The starting design is a nanobody directed against a toxin from Gammaproteobacteria. All structures and binding effects described here are computed predictions, not measurements.

Target: MPVRPIRLSPAAATDLRKIRQYTVEQWGLEQWLRYSDELDRRFEQLSKNPALGPVRDEIRPSLRSVPMGSHIVWYRMRVEDLEIVRVLHATMDPKMRL

Starting nanobody: EVQLVESGGGLVQAGDSLRLSCTASGRTSSIWLIAWFRQAPGKEREFVSVIFRITGGTDYADSVRGRFSISADSAKNTVYLQMNSLKPEDTAVYYCAVAFSLEGGLPTLASQYDHWGQGTQVTVSS

Modelled complex:
């Protein structure tokens, strides 16, 4: 399968910035570095295997999700890339946030 | 293919600041890591700083932590290294490097990086 480059939606970029801020405030920079490394590795996994996460059509057509630590990565496959739509804490209601 | 062009080097006095730039062109969507390394005469290349393209996570060598800062401007396909409180031991050729995969090992290792710029000279006089 062709590798799809990762693209962050504006909302997902904001999500990541907030996760960084919260993680650094609660546990320090070293924990953020570890968590961000795990996030990047998950994104590379998705880039290589876009069908990894189940389809979540009940939330939004063609939307898929995968867990990552305390968060769920919400994404969709596009022709030229894989768009990260949101990165939401696992306790959040996706219907209220998407 | 990716091309990297470093700029911003020069001759400064101890205590001064410089900002290095690394501008990428070509298939930049394949990049996962962008790093700065440096090489002083007679020494091996050593890790300075790295930024993860997607999450924006950063790391620094202990010798520069607190003095240097890496950042990115994705609109310009450019990564910056802000170097403050420069010391004579910071004198080196500074190289920008990129990795096309995270699988190759630690981001602090030169062997992790697939493509390198030509380098820019930084000279810090006492």

Residues are numbered sequentially along each chain, without an antibody numbering scheme. In the binder's CDR1 loop, Ser29 rests on target Pro5, and Trp32 on target Phe43, Glu44 and Ser47. In CDR2, Ile54 meets a hydrophobic patch of target Ile6, Leu8 and Phe43, while Thr55 hydrogen-bonds to target Asp40. CDR3 follows the charged helix bearing target Asp40, Arg41, Glu44 and Lys48. Every replacement is made in the binder, starting from the best design so far, the incumbent.

## Design 1

Phe52→Ala removes a CDR2 ring that lies against target Asp40. Should the binder carry it, predicted affinity rises sharply, and this design becomes the incumbent. Alanine only grazes Asp40. A plausible reason for the gain is that the ring crowds the carboxylate or shields it from water.

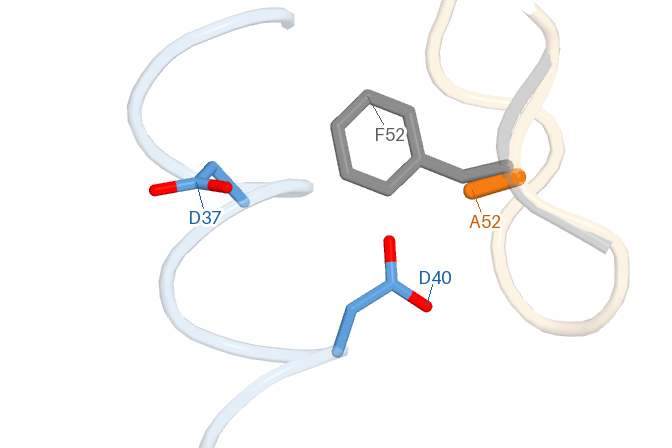
Phe52→Ala near target Asp37 and Asp40, with the old side chain gray, the new one orange and target residues blue. Each close-up shows one of several predicted models, with close polar atoms joined by dashes; the text follows the consensus of the predictions, so the two can differ.

## Design 2

Ile54→Phe enlarges the residue on the hydrophobic patch, Thr55→Ile removes a hydroxyl bonded to target Asp40, and Leu102→Ala shortens a contact with target Asp40, Arg41 and Glu44. The computed verdict is greatly reduced binding. No reliable pose emerges, and crowding, lost hydrogen bonding or lost packing could each contribute.

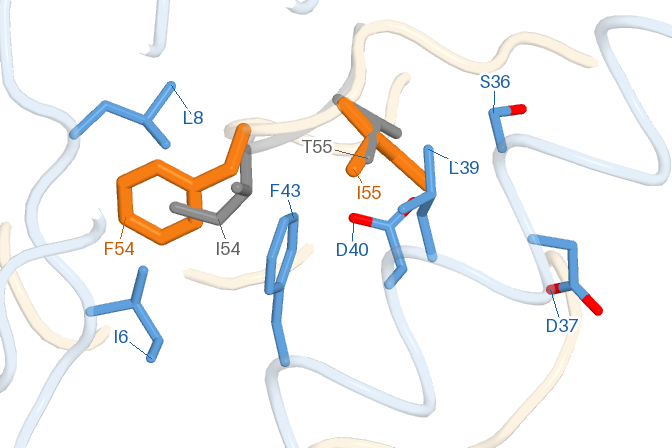
Ile54→Phe and Thr55→Ile overlaid on the earlier pose, near target Ile6, Asp40 and Phe43.

## Design 3

Ser29→Met changes the neighbor of target Pro5, Ile54→Lys brings charge to the hydrophobic patch, and Glu103→Leu removes a salt bridge to target Lys48. With these, the binder is expected to bind far less avidly. Its placement becomes uncertain, perhaps because burying lysine's charge is costly.

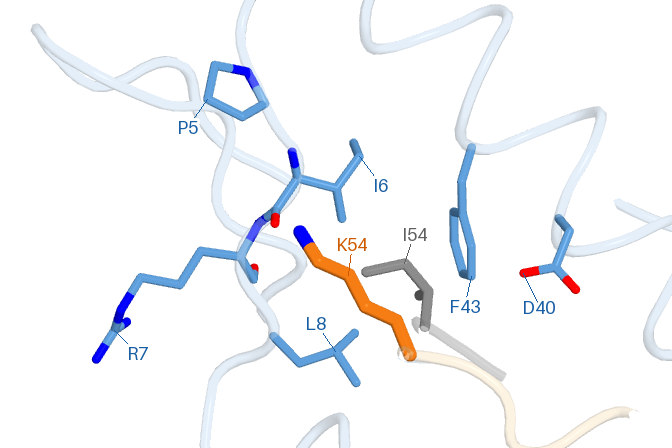
Ile54→Lys overlaid on the earlier pose, near target Ile6, Leu8 and Phe43.

## Design 4

Ile54→Arg, Thr55→Tyr and Leu102→Trp enlarge three residues, the first two touching target Phe43 and the last target Arg41. Our model suggests that they severely hinder recognition. It finds no convincing arrangement, possibly because these close contacts cannot absorb so much bulk together.

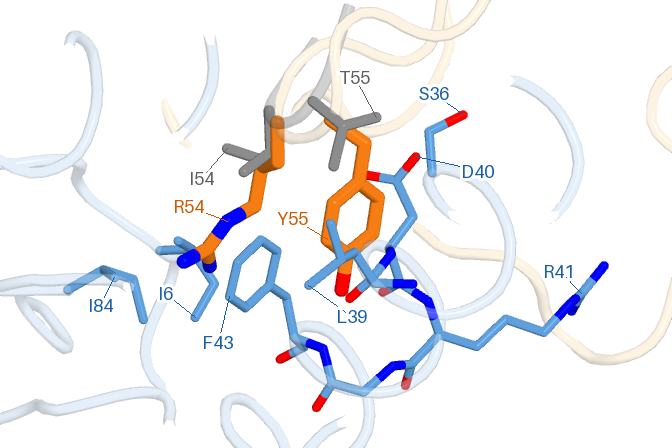
Thr55→Tyr and Ile54→Arg on the earlier pose, near target Leu39, Asp40 and Phe43.

## Design 5

Arg53→His alters a light contact with target Ile6, and Gly57→Leu one with target Trp32, Leu33 and Ser36. Ser101→Gly removes a hydroxyl bonded to target Glu44. For this variant, the predicted strength of binding shrinks greatly. No clear pose remains; adding and removing glycines may change the shapes the loops prefer.

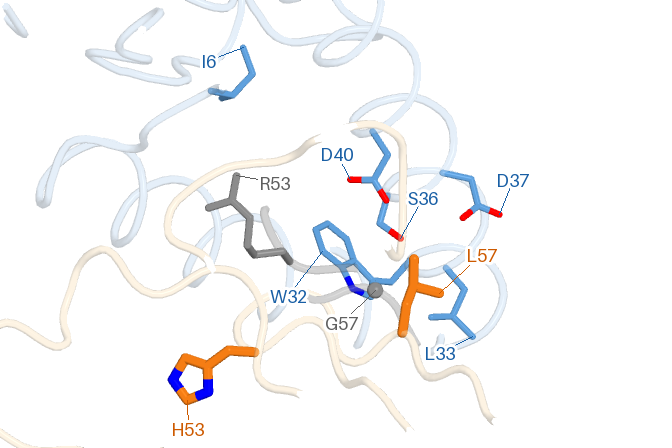
Gly57→Leu and Arg53→His near target Ile6, Trp32, Leu33 and Ser36.

## Design 6

Ile54→Thr makes the contact with the hydrophobic patch more polar, Ser101→Glu replaces a partner of target Glu44, and Glu103→Val removes the bridge to target Lys48. The variant is predicted to lose much of its affinity. Its pose is unresolved, but weaker packing and repulsion from Glu44 are plausible causes.

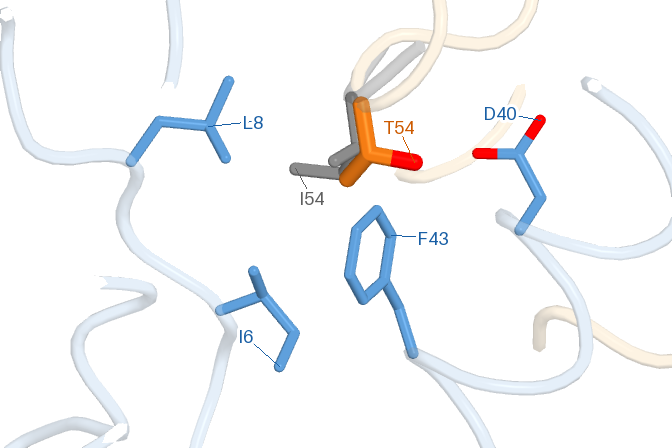
Ile54→Thr on the earlier pose, near target Ile6, Leu8 and Phe43.

## Design 7

Glu103→Ser removes an acid that pairs with target Lys48 but also lies near target Glu44. Ser30→Asp and Gly104→Ser change residues without steady contacts. Should the binder carry all three, its computed affinity rises, and they are carried forward.

Binder Ser103 brushes target Arg41 and Glu44, binder Asp30 brushes target Pro5, and binder Ser104 has no lasting partner. Relief of repulsion may outweigh the lost salt bridge, although no single replacement can take the credit.

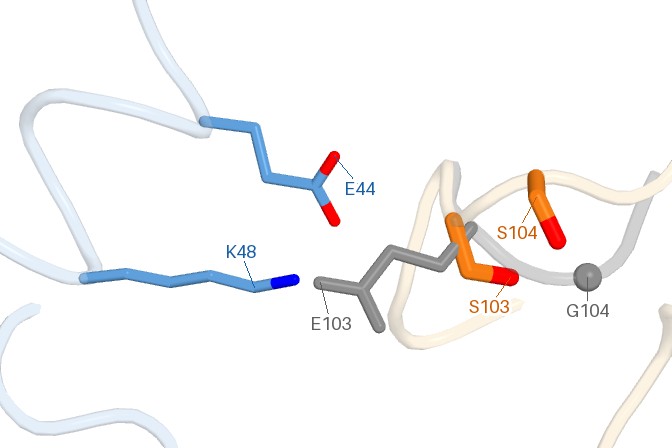
Glu103→Ser and Gly104→Ser near target Glu44 and Lys48.

## Design 8

Trp32→Ser removes a ring now lying on target Ile6, Phe43 and Glu44. Arg53→Leu changes a neighbor of target Ile6, and Thr55→Val removes the hydroxyl bonded to target Asp40. The modelled verdict is much weaker binding. The binder has no dependable placement, plausibly through losing both aromatic packing and a hydrogen bond.

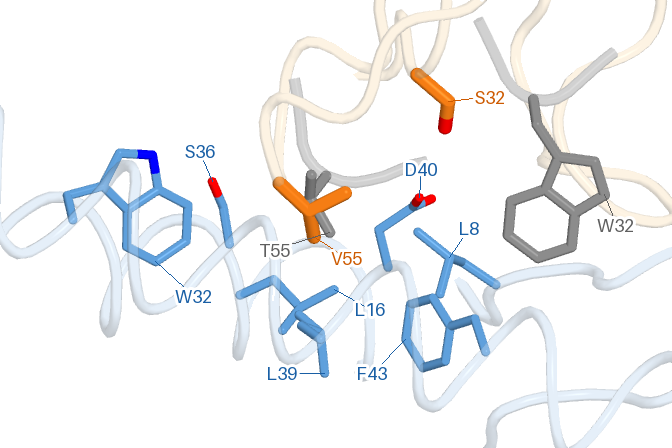
Thr55→Val and Trp32→Ser with target Leu39, Asp40 and Phe43.

## Design 9

Leu102→Tyr alone replaces the side chain lying across target Asp40, Arg41 and Glu44. With it, the prediction goes, the binder may well bind far less avidly. No trustworthy pose results, so contacts cannot explain the loss.

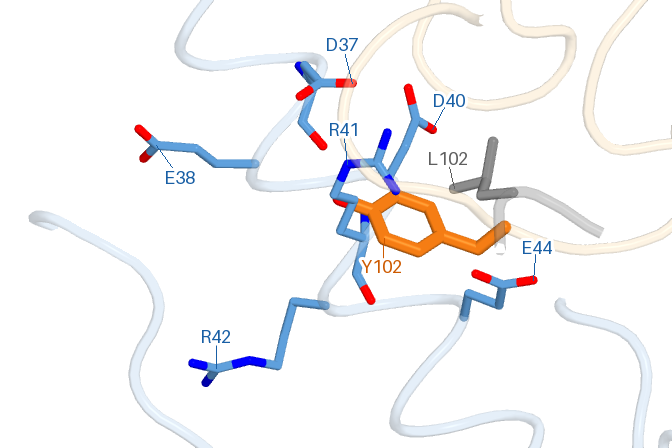
Leu102→Tyr on the earlier pose, near target Asp37, Asp40, Arg41 and Glu44.

## Design 10

Gly57→Ser adds a side chain near target Leu33 and Ser36, Ser101→Leu removes a hydroxyl bonded to target Glu44, and Leu102→Thr shortens the contact with the charged helix. Our model suggests that recognition suffers badly. The complex is poorly defined, perhaps because CDR3 loses its hold on that helix.

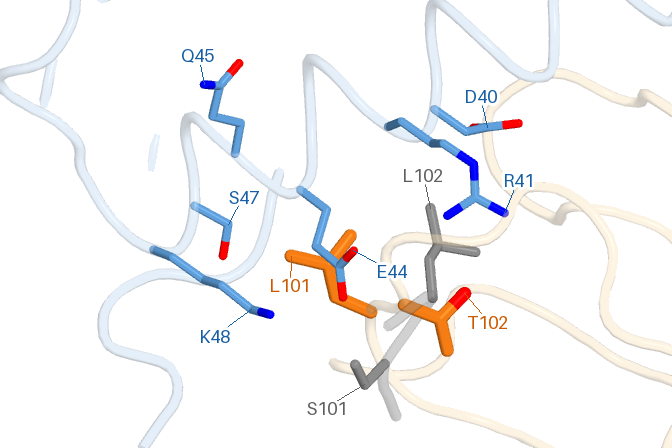
Leu102→Thr and Ser101→Leu on the earlier pose, near target Arg41 and Glu44.

## Design 11

Ile54→Glu puts an acid at the hydrophobic patch, Thr55→Val changes the partner of target Asp40, and Ser103→Thr adds a methyl near target Arg41 and Glu44. The variant is expected to lose affinity heavily. It adopts no definite pose, and a carboxylate among nonpolar side chains is a likely contributor.

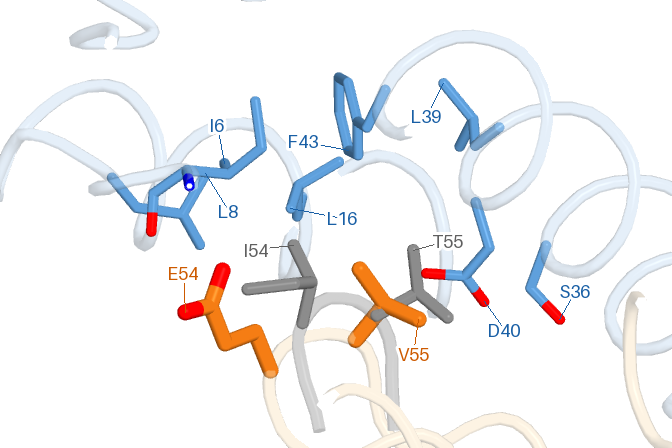
Thr55→Val and Ile54→Glu on the earlier pose, near target Leu8, Asp40 and Phe43.

## Design 12

Gly57→Lys and Ser101→Arg add positive charges near target Ser36 and Glu44 respectively, while Leu102→Asn makes the helix contact polar. Should the binder carry these, predicted affinity falls steeply. No secure placement is found, suggesting that positive charge alone is not enough to engage the target's acids.

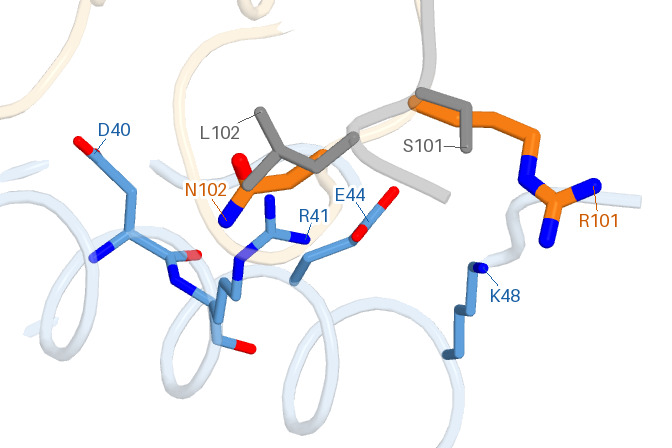
Leu102→Asn and Ser101→Arg on the earlier pose, near target Asp40, Arg41 and Glu44.

## Design 13

Thr58→Val alters a glancing contact with target Leu33, Leu102→Ala trims the helix contact, and Ser103→Ile places a nonpolar group near target Arg41 and Glu44. The computed verdict is sharply reduced binding. The pose is uncertain; as in Design 2, alanine may cover too little of the helix.

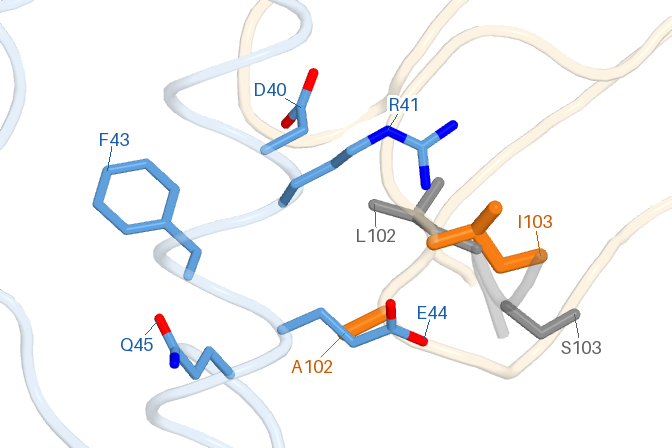
Leu102→Ala and Ser103→Ile on the earlier pose, near target Asp40, Arg41 and Glu44.

## Design 14

Asp30→Val changes a light contact with target Pro5, Trp32→Arg replaces the ring on target Phe43, and Ser101→Arg replaces a partner of target Glu44. With these, the binder is predicted to bind much less avidly. It cannot be placed reliably, possibly because arginine substitutes poorly for tryptophan's broad nonpolar face.

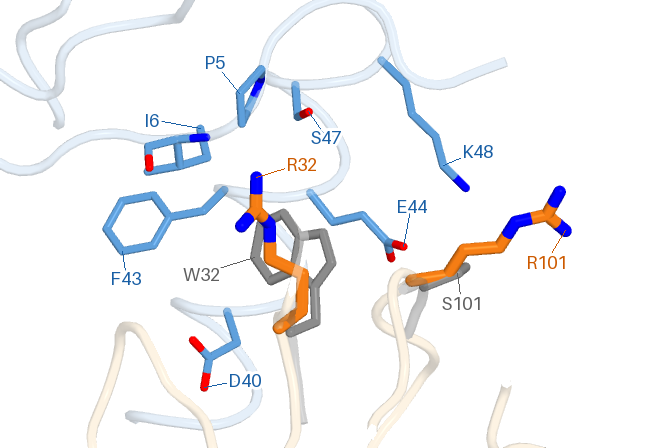
Trp32→Arg and Ser101→Arg on the earlier pose, near target Phe43, Glu44 and Lys48.

## Design 15

Trp32→His and Ile54→His make two contacts with target Ile6 and Phe43 more polar, and Ser103→Asp returns an acid near target Glu44. Our model suggests that they strongly hinder recognition. No settled pose appears, consistent with poorer hydrophobic packing and renewed repulsion.

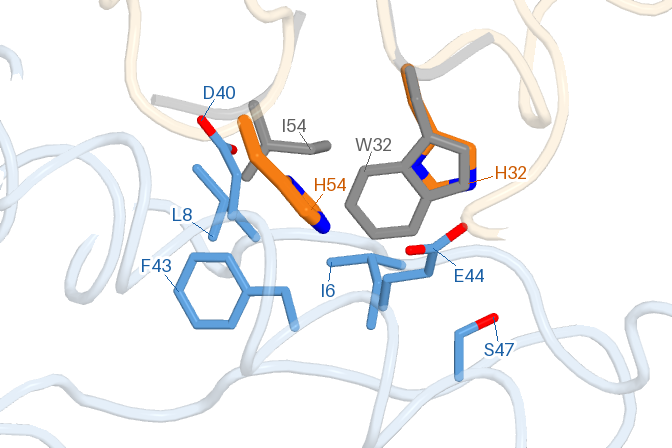
Ile54→His and Trp32→His on the earlier pose, near target Ile6, Leu8 and Phe43.

## Design 16

Ser29→Lys lengthens the residue on target Pro5, and Leu102→Tyr again replaces the leucine on target Asp40, Arg41 and Glu44. For this variant, the predicted strength of binding grows, and it succeeds Design 7 as incumbent.

Binder Lys29 stays against target Pro5. Binder Tyr102 keeps leucine's contacts, including the backbone hydrogen bond to target Glu44, and reaches target Asp37 with a new hydrogen bond. Only Lys29 distinguishes this design from Design 9, so tyrosine's effect appears to depend on another loop. The contacts do not reveal why.

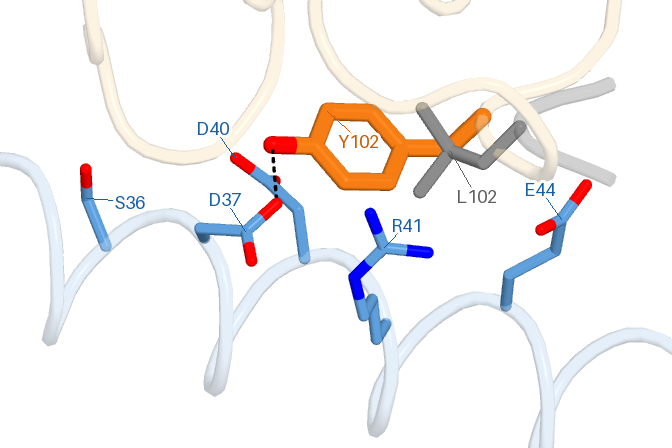
Leu102→Tyr near target Asp37, Asp40, Arg41 and Glu44.

## Design 17

Lys29→Leu removes a charge beside target Pro5, while Phe100→Leu and Pro107→Ser change CDR3 residues without steady target contacts. The variant is predicted to gain affinity and becomes the incumbent.

Binder Leu29 touches both Pro5 and Arg7 of the target, and may lie along that arginine more comfortably than a positively charged lysine could. The other two residues still lack stable contacts but might reshape CDR3, so the cause remains open.

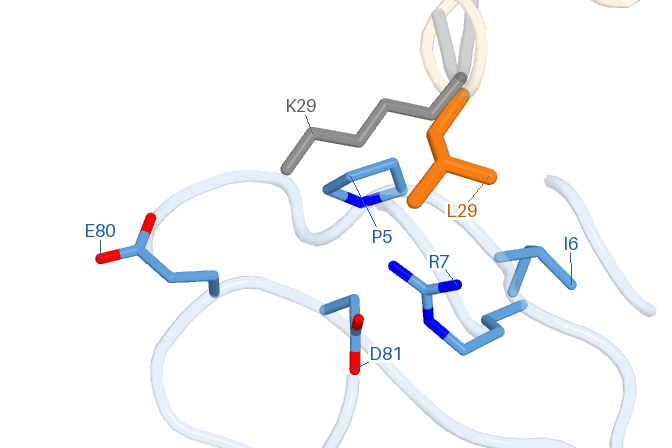
Lys29→Leu near target Pro5 and Arg7.

## Design 18

Tyr102→Arg replaces the residue that hydrogen-bonds to target Asp37 and rests on target Asp40 and Arg41. Should the binder carry it, computed affinity falls markedly. Arginine forms salt bridges with target Asp37 and Glu44 but also comes close to target Arg41. Repulsion there, together with the cost of stripping water from charges, may outweigh the bridges.

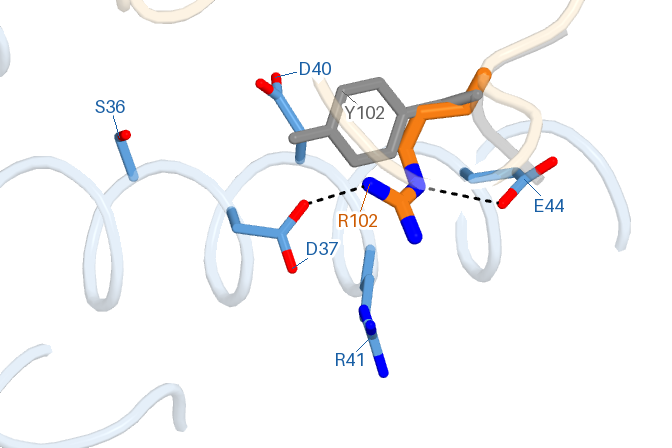
Tyr102→Arg near target Asp37, Arg41 and Glu44.

## Design 19

Asp30→Ser, beside target Pro5, and Tyr102→Leu, at the partner of target Asp37, restore two starting residues. The predicted verdict is greatly reduced binding, with no credible pose. Losing the bond to Asp37 may matter, but both restored residues serve in earlier incumbents, which again suggests dependence on the surrounding sequence.

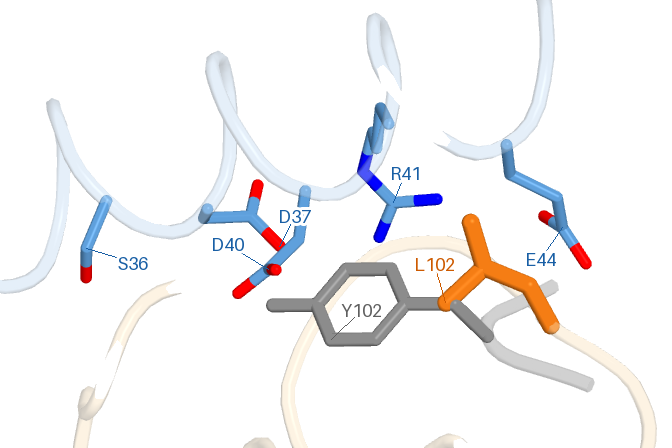
Tyr102→Leu on the earlier pose, near target Asp37, Asp40 and Arg41.

## The resulting binder

Design 17 is the best overall and is predicted to bind far better than the start, with a confidently modelled interface. It carries Ser29→Leu, Ser30→Asp, Phe52→Ala, Phe100→Leu, Leu102→Tyr, Glu103→Ser, Gly104→Ser and Pro107→Ser.

Final nanobody: EVQLVESGGGLVQAGDSLRLSCTASGRTLDIWLIAWFRQAPGKEREFVSVIARITGGTDYADSVRGRFSISADSAKNTVYLQMNSLKPEDTAVYYCAVALSYSSGLSTLASQYDHWGQGTQVTVSS

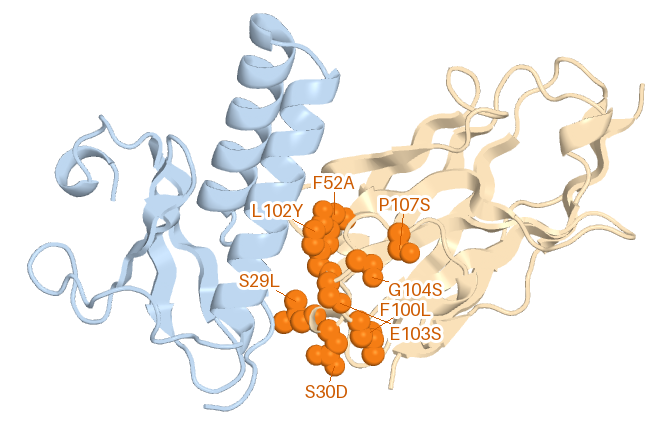
The final complex, with the target pale blue, the binder pale orange and side chains that differ from the start as orange spheres.

## What the target wants

The predictions favor nonpolar cover for target Ile6, Leu8 and Phe43, supplied by binder Trp32 and Ile54. Beside them, binder Thr55 offers a small hydrogen-bond donor to target Asp40, and binder Arg53 bonds to the backbone of target Ile6. Every design altering these four fares much worse, though none alters one alone.

Along the charged helix, the predictions favor neutral binder residues: a small alanine at 52, a serine at 103 whose backbone bonds to target Arg41, and a tyrosine at 102 reaching target Asp37. That tyrosine is favored only alongside a longer residue at binder position 29, which in the best design is leucine against target Pro5 and Arg7.

The clearest things to avoid in the binder are phenylalanine at 52 and arginine at 102. Combined replacements also argue, less directly, against polar or charged substitutes at 32 and 54, an acid at 103, and the loss of Ser101.